# Engineering an antibody Fv against a Massilia DUF4180 protein

The target, a DUF4180 domain-containing protein from unclassified Massilia: MTTPADNILQLHGQNVLHCTADGPVISRPGDLNDLMGHAFGHKVCWLVLDKARLSPDFFVLRTRFAGEAIQKLITHGLKLAIVGDLSAELDASEALRDFIRESNRGSSVWFLADLPAVEVRLQHLN

The starting Fv: VH: EVQLVQSGAEVKKPGESLKISCKGSGYRFTYFFIGWVRQMPGKGLEWMGDIEPADSNTYYSEKFKVQVTISADKSISTAYLQWSSLKASDTAMYYCARGLKYLQLVFAYWGQGTLVTVSS VL: DIVMTQTPLSLSVTPGQPASISCRSSQSVLDSDDDLPAHWYLQKPGQSPQLLIYETSERFEGVPDRFSGSGSGTDFTLKISRVEAEDVGVYYCMQLSPYTDTFGQGTKVEIK

Computed backbone of the complex, before any changes:
């Protein structure tokens, strides 16, 4: 399956599946299965997902959507970058600001402005 | 070094109010949910609710949401469980628990428990 | 409202023998997300509960490798490959859903 929304890229030696805003909305962890299958078929290391691909519940920590989605990806050897403007979400929740800040200090889950920011971060890993 | 230390045992009469505490140490208090779990004598574990201390967001089991209030004072790293009017059926052990990972709800670290006895 | 049903409710085991505890969630998996994991706790006599297994199969730090978890959908299993005296207590499964948590009713494990 190929859509204009989901593209394989190679960035600094990393295979990346870039999922732009134009694809289907992911509302629960199970909705990741098709993307994971696509990623495995192309030896993808990073899933880069536009914020628009996620239901707002992803950013409500008590729903566990983010936690379970991330665990599902990590368990299957994938890392996650979410791209987009999170100003409203960050303004509304100290807990979410803290979660995002701590995630960004690691090497497996990032919340960044855009694909160029992901590319810069991947360069720093090398 | 993560520790949750709960306030001591309470002996109360029906109709009295009560506030018990759970003080967290050895970690950043606002980074983790704190949950409350009831265990009636000889019975199993029951989730009562939890709190996200950074924003003071509370979530309750339907069974408990009109019976208790969960709160926190992040300035002293302490969560609370509170009754406005105790009943004899509130006699139980009450545990607080902290999530395993940053803002996750799998309870990995538990307080020692607070025994509440309510008798006429 | 998730109901977690454990079987058996009581188990008496000869030391060194295996033990197995089942947990079934009432949440439907065929019409919705079937990826909800189960978590397992042990409460030894006179003690607070302790986490054994999270995310269905991950052992918490310090938990001996004789404990293992498995399952998918609504059916989950905790296994103890060789029961030891310190394994006595009540075992609870638990599942987290959006906005709620649910424990099973518990399985008491004793040594005969």
């Amino acid at each position: 399956m190929t859509t204009p929304a989901d593209n394989i890229l190679q960035l600094h030696g990393q295979n990346v599946l870039h999922c732009t805003a134009d694809g289907p909305v992911i509302s629960r962890p199970g909705d990741l299965n098709d993307l994971m299958g696509h990623a495995f078929g192309h030896k993808v290391c990073w899933l880069v997902l536009d914020k628009a691909r996620l239901s707002p519940d992803f950013f409500v920590l008590r729903t566990r959507f983010a936690g379970e989605a991330i665990q599902k990806l990590i368990t299957h050897g994938l890392k996650l970058a979410i791209v987009g403007d999170l100003s409203a979400e960050l303004d509304a929740s100290e807990a979410l600001r803290d979660f995002i800040r701590e995630s960004n200090r690691g090497s497996s889950v990032w919340f960044l402005a855009d694909l160029p920011a992901v590319e810069v971060r991947l360069q720093h890993l090398n | 070094e993560v520790q949750l230390v709960q306030s001591g045992a309470e002996v109360k009469k029906p109709g009295e109010s009560l506030k018990i505490s759970c003080k967290g140490s050895g970690y950043r208090f606002t980074y983790f949910f704190i949950g409350w779990v009831r265990q009636m004598p000889g019975k199993g574990l029951e989730w009562m609710g939890d709190i996200e201390p950074a924003d003071s967001n509370t979530y309750y089991s339907e069974k408990f949401k009109v019976q208790v209030t969960i709160s926190a004072d992040k300035s002293i790293s302490t969560a609370y469980l509170q009754w406005s009017s105790l009943k004899a059926s509130d006699t139980a052990m009450y545990y607080c628990a902290r999530g395993l990972k940053y803002l996750q709800l799998v309870f990995a670290y538990w307080g020692q428990g607070t025994l509440v006895t309510v008798s006429s | 409202d998730i109901v977690m049903t454990q079987t058996p409710l009581s188990l008496s085991v000869t030391p060194g023998q295996p033990a197995s505890i089942s947990c079934r969630s009432s949440q439907s998996v065929l019409d919705s997300d079937d990826d909800l994991p189960a978590h397992w706790y042990l409460q030894k006599p006179g003690q607070s509960p302790q986490l054994l297994i999270y995310e269905t199969s991950e052992r918490f730090e310090g938990v001996p490798d004789r404990f293992s978890g498995s399952g998918s959908g609504t059916d989950f299993t905790l296994k103890i490959s060789r029961v030891e005296a310190e394994d006595v207590g009540v075992y609870y499964c638990m599942q987290l859903s959006p906005y709620t948590d649910t424990f099973g009713q518990g399985t008491k494990v004793e040594i005969k």

The site is largely helical. One stretch runs from Leu61 to Thr75 and includes the basic pair Arg62 and Arg64, while another runs from Ser93 to Arg105 and mixes hydrophobic and charged residues. Antibody residues are marked VH or VL, and unmarked residues belong to the target. Numbering is sequential along each chain.

All structures and binding effects described here are predicted by computation, and none has been measured. Each mutant is built on the running best, initially the starting Fv, and compared with it.

## CDR-H2, CDR-H3 and the light-chain loops

The first mutant, VH Y59V + VL D33H, is predicted to bind far worse. VH Tyr59 in CDR-H2 lies against Arg62, whereas VL Asp33 in CDR-L1 only grazes Arg28, Pro29 and Gly30. Valine may be too short to support the arginine, but the mutant cannot be placed reliably on the target, and the effects of the two edits cannot be separated.

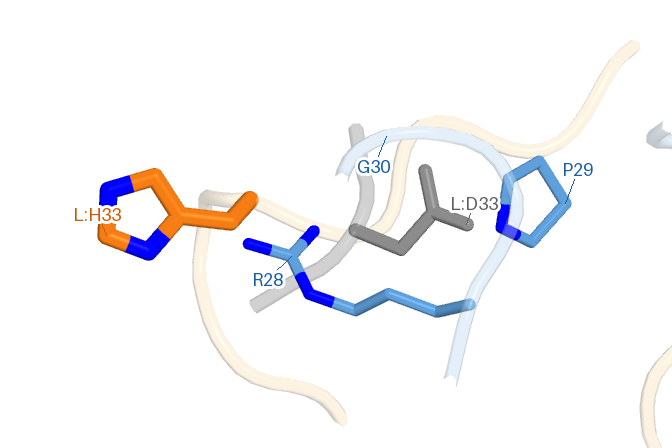
VL D33H is overlaid on the earlier pose near Arg28, Pro29 and Gly30, with the old side chain gray, the new one orange and target residues blue. Only one of the repeated predictions is pictured each time, with dashes for its possible hydrogen bonds; the discussion ignores those that don't recur across predictions.

With VL D35H, predicted binding is reduced. This CDR-L1 aspartate forms a salt bridge with Lys72, which a mostly neutral histidine would be unlikely to keep. That explanation is an inference, since the mutant's position on the target is uncertain.

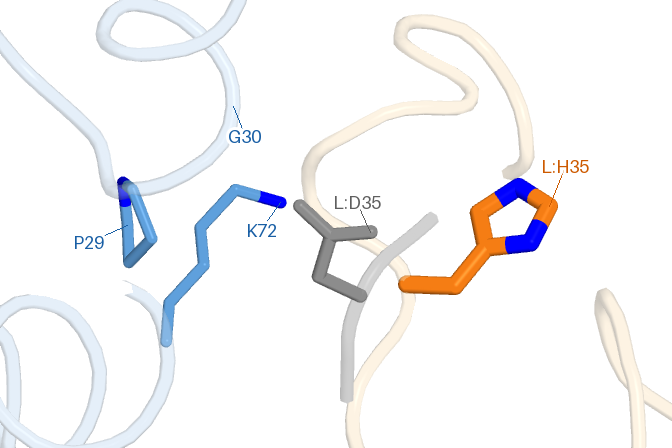
VL D35H is overlaid on the earlier pose beside Pro29, Gly30 and Lys72.

VH L103K, in CDR-H3, ranks far lower. The leucine rests against Leu61 and Ala95, both nonpolar. No dependable pose emerges for the lysine mutant, but burying a charge in such surroundings is probably costly.

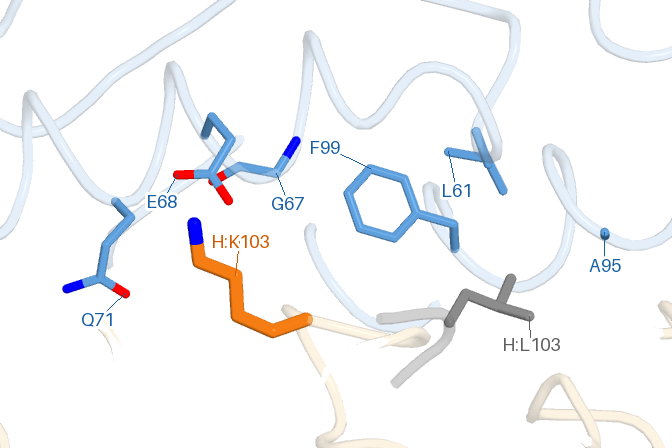
VH L103K is superimposed on the earlier pose among target residues including Leu61, Ala95 and Phe99.

For VH A54N + VL T100Y, the predicted effect is strongly negative. VH Ala54 in CDR-H2 fits against Glu94 and Ala95, and VL Thr100 in CDR-L3 makes a backbone hydrogen bond to Arg64. Both replacements are larger and could crowd the interface, though without a trustworthy pose neither can be singled out.

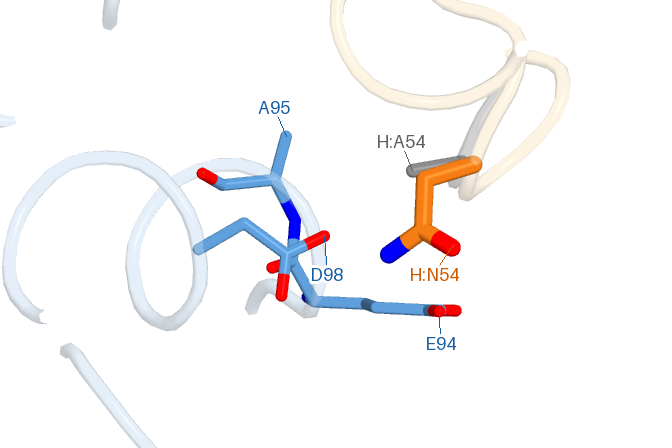
VH A54N is superimposed on the earlier pose beside Glu94, Ala95 and Asp98.

VH Y59D is predicted to bind worse. It exchanges the ring lying against Arg62 for a short carboxylate, and the new contacts cannot be assigned. Although aspartate complements arginine in charge, this position seems to need a broad surface more. The starting Fv remains the running best.

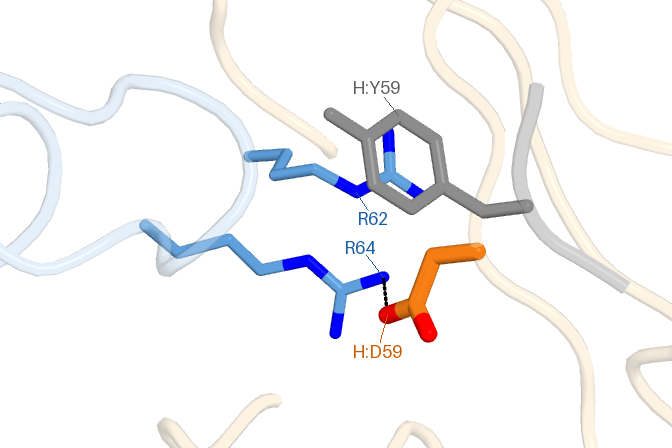
VH Y59D is shown with Arg62 and Arg64.

## The CDR3 loops and the helical face

VH Q104L, in CDR-H3, is predicted to bind far better. Glutamine only brushes Gly67, whereas leucine settles against Gln71. A plausible reading is that a polar group with little to do gives way to a nonpolar one that covers the methylene groups of Gln71. The gain comes even though VH Tyr102 loses its hydrogen bond to the Asp98 backbone and VH Leu103 loses contact with Ala95. This mutant becomes the running best.

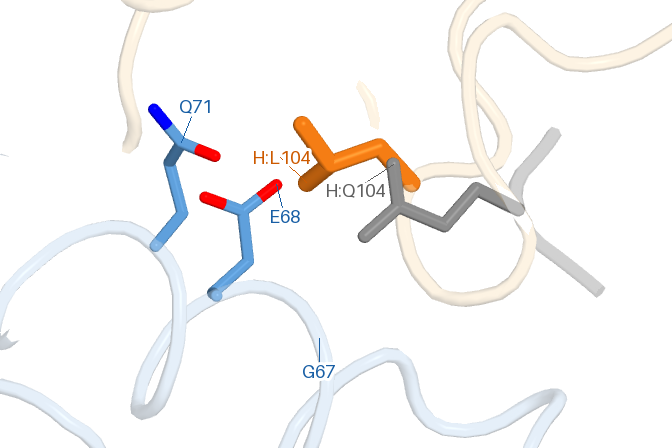
VH Q104L is shown with Gly67, Glu68 and Gln71.

VL S97E leaves predicted binding essentially unchanged and is not kept. Serine and glutamate at this CDR-L3 position both hydrogen-bond to Arg64 through the backbone, which probably explains why the side chain matters little.

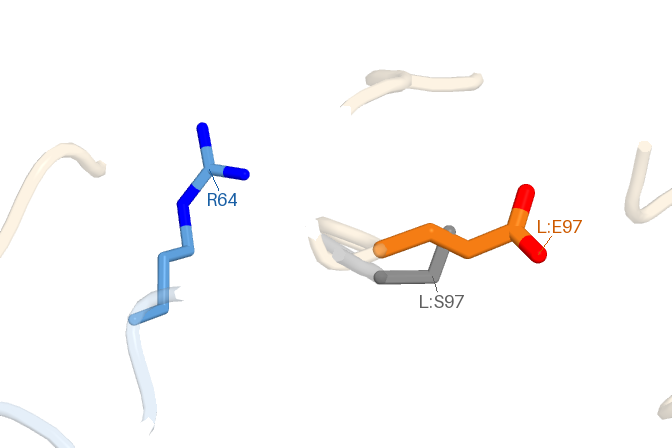
VL S97E appears beside Arg64.

VH Y102A ranks about level with the running best. The CDR-H3 tyrosine lies against Phe99 and Glu102, while alanine scarcely reaches Phe99. VH Leu103 gains a contact with Ala66, which may compensate, or the ring may simply contribute little in this setting. The tyrosine stays.

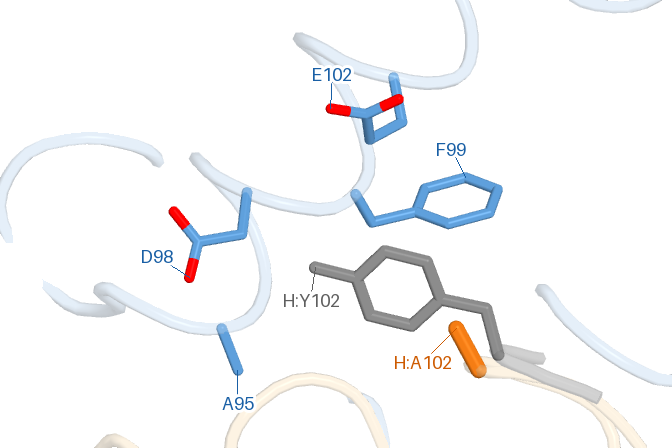
VH Y102A is shown with Ala95, Asp98, Phe99 and Glu102.

The predicted effect of VH L104E is negative. Glutamate gives up leucine's contact with Gln71 and forms a salt bridge with Arg64, but it also approaches the acidic Glu68. Elsewhere, VL Glu55 gains a salt bridge with Arg64, and VL Ser97 a backbone hydrogen bond to Arg62. Repulsion and lost packing apparently outweigh these additions, so leucine is retained.

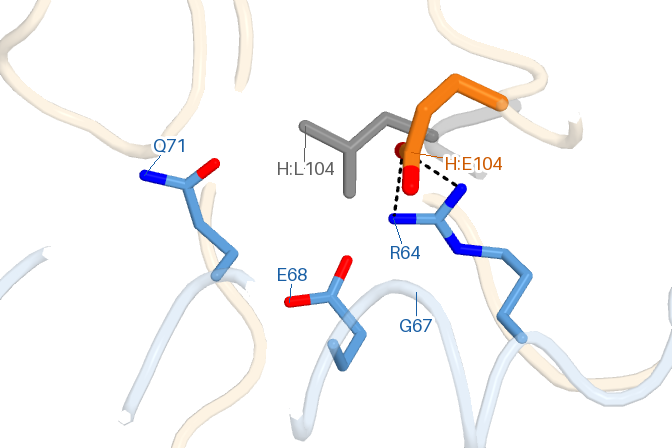
VH L104E is shown with Arg64, Gly67, Glu68 and Gln71.

With VH L103Y, predicted binding is improved. In the running best, this leucine contacts Phe99. Tyrosine keeps that contact, extends to Gly67, Ile70 and Gln71, and hydrogen-bonds to Gln71. Its neighbour VH Tyr102 also gains packing and a hydrogen bond with Ser103. Unlike the lysine tried earlier, a large uncharged ring seems well suited to spanning the two helical stretches. The edit is carried forward with VH Q104L.

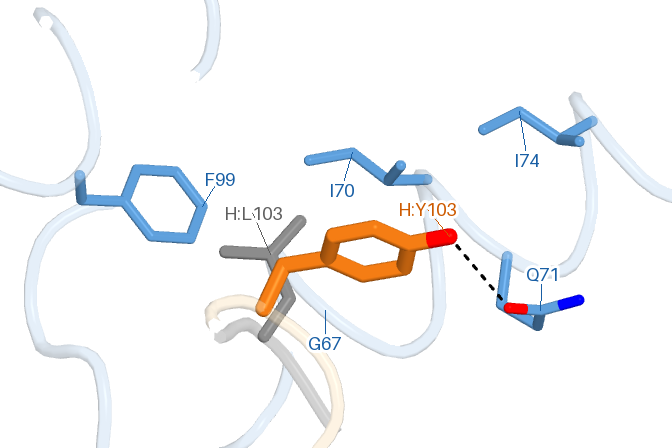
VH L103Y is shown among Gly67, Ile70, Gln71, Ile74 and Phe99.

VH Y102V ranks lower and is set aside. Valine still touches Phe99 but loses Glu102 and Ser103, including the hydrogen bond to the latter. VH Tyr103 also loses its hydrogen bond to Gln71, although VH Tyr31 gains one to Glu102. Alanine was tolerated here before the Ser103 contacts existed, which suggests that the value of this ring depends on its neighbour.

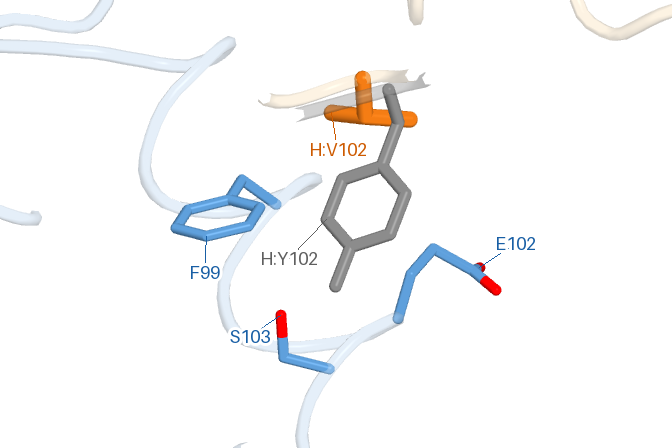
VH Y102V appears with Phe99, Glu102 and Ser103.

## Around Arg62, Glu68 and Glu94

VH Y59F has a roughly neutral predicted effect and is not adopted. Phenylalanine lies against Arg62 as tyrosine does. Taken with the aspartate mutant, this suggests that the ring matters and the hydroxyl is dispensable.

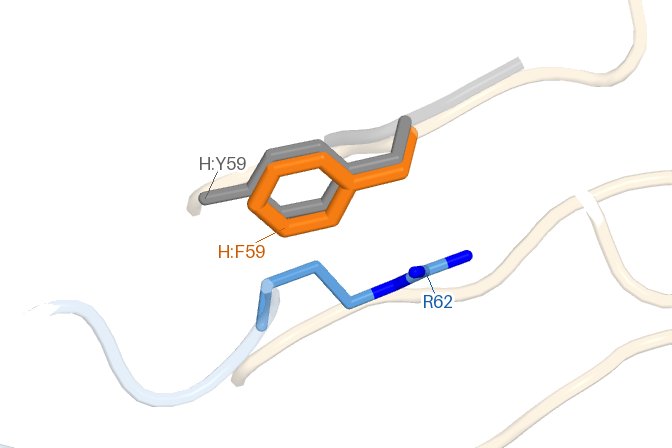
VH Y59F appears beside Arg62.

Predicted binding is greatly reduced by VH A54R + VL P37F. The alanine sits against Glu94 and Ala95, the CDR-L1 proline touches Glu68, and the mutant has no well-defined pose. Arginine may be too bulky despite the nearby acids, or removing proline may reshape CDR-L1. Both mutants that enlarge VH Ala54 fare badly, but each carries a second edit.

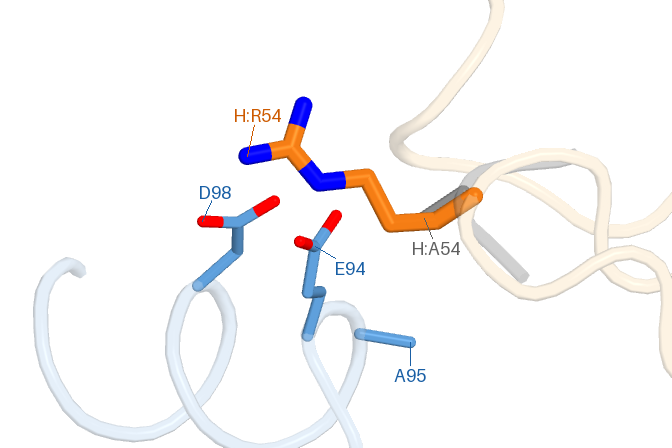
VH A54R is shown with Glu94, Ala95 and Asp98.

VL E55Y, in CDR-L2, is predicted to bind worse. Glutamate touches Gln71 and lies close to the like-charged Glu68. Tyrosine removes that repulsion and contacts both Gln71 and Lys72. However, the hydrogen bond from VH Tyr103 to Gln71 disappears, and Arg62 loses its contact with VH Leu105 and its salt bridge with VL Asp101. The local gain appears to come at the expense of the wider interface, and glutamate stays.

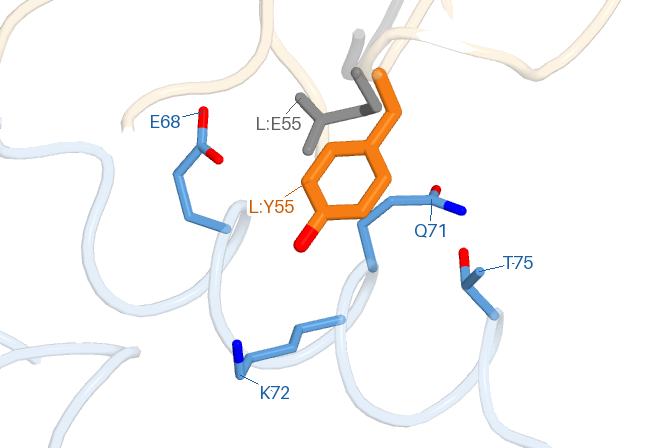
VL E55Y is shown with Glu68, Gln71, Lys72 and Thr75.

VH N57D + VH F107L ranks higher and becomes the running best. Neither original residue contacts the target consistently. The new CDR-H2 aspartate makes a salt bridge and a backbone hydrogen bond with Arg62, while the CDR-H3 leucine still has no lasting contact.

The surrounding network also shifts. VH Asp50 gains a salt bridge with Arg64, and backbone hydrogen bonds form from VL Tyr99 to Arg62 and from VL Thr100 to Arg64. Meanwhile, VH Leu105 and VL Asp101 release Arg62. The aspartate offers the more visible explanation, but neither edit is tested alone, and the leucine could act through loop shape.

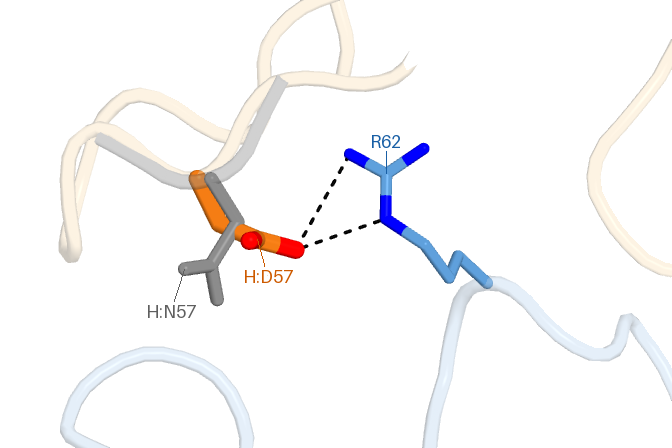
VH N57D appears beside Arg62.

VH D50R + VL L96I is predicted to bind far worse. VH Asp50 in CDR-H2 forms salt bridges with Arg62 and Arg64, and VL Leu96 in CDR-L3 rests against Arg64. Reversing the charge beside these arginines would be expected to repel them. The mutant's pose is unresolved, however, and the isoleucine may contribute too.

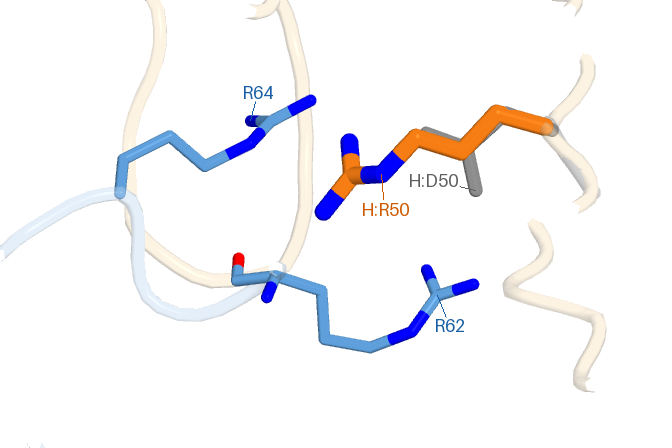
VH D50R is overlaid on the earlier pose beside Arg62 and Arg64.

## The interface as a whole

The best design overall carries VH Q104L + VH L103Y + VH N57D + VH F107L. It is predicted to bind far better than the starting Fv, and its interface is modelled with confidence.

Its sequence: VH: EVQLVQSGAEVKKPGESLKISCKGSGYRFTYFFIGWVRQMPGKGLEWMGDIEPADSDTYYSEKFKVQVTISADKSISTAYLQWSSLKASDTAMYYCARGLKYYLLVLAYWGQGTLVTVSS VL: DIVMTQTPLSLSVTPGQPASISCRSSQSVLDSDDDLPAHWYLQKPGQSPQLLIYETSERFEGVPDRFSGSGSGTDFTLKISRVEAEDVGVYYCMQLSPYTDTFGQGTKVEIK

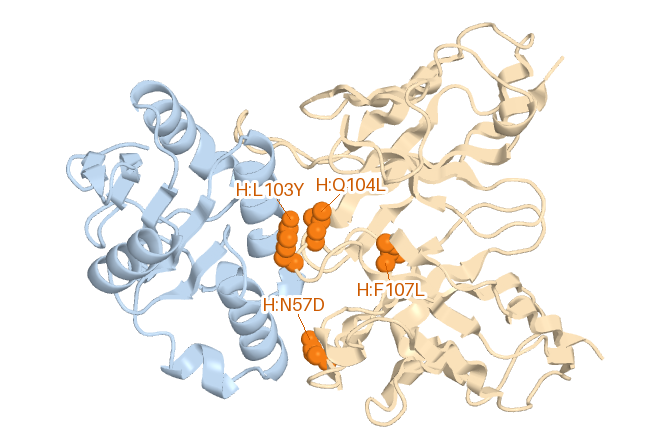
The final complex is shown with the target pale blue, the Fv pale orange and the side chains that differ from the start as orange spheres.

On the helical face, the predictions favor substantial, uncharged side chains in CDR-H3. Leucine at VH 104 covers Gln71, and tyrosine at VH 103 reaches from Gly67, Ile70 and Gln71 across to Phe99. With that ring in place, tyrosine is preferred to valine at VH 102, facing Glu102 and Ser103.

Around Arg62 and Arg64, the favored design combines aspartates at VH 50, VH 57 and VL 101 with an aromatic ring at VH 59 and backbone hydrogen bonds from CDR-L3. The predictions also support keeping VL Asp35 and VL Glu55.

They argue against lysine at VH 103, glutamate at VH 104 and aspartate at VH 59. More tentatively, because the evidence comes from paired edits, they discourage bulk at VH 54 and positive charge at VH 50. Acidic side chains appear to suit this target's arginines only where they leave the packing intact.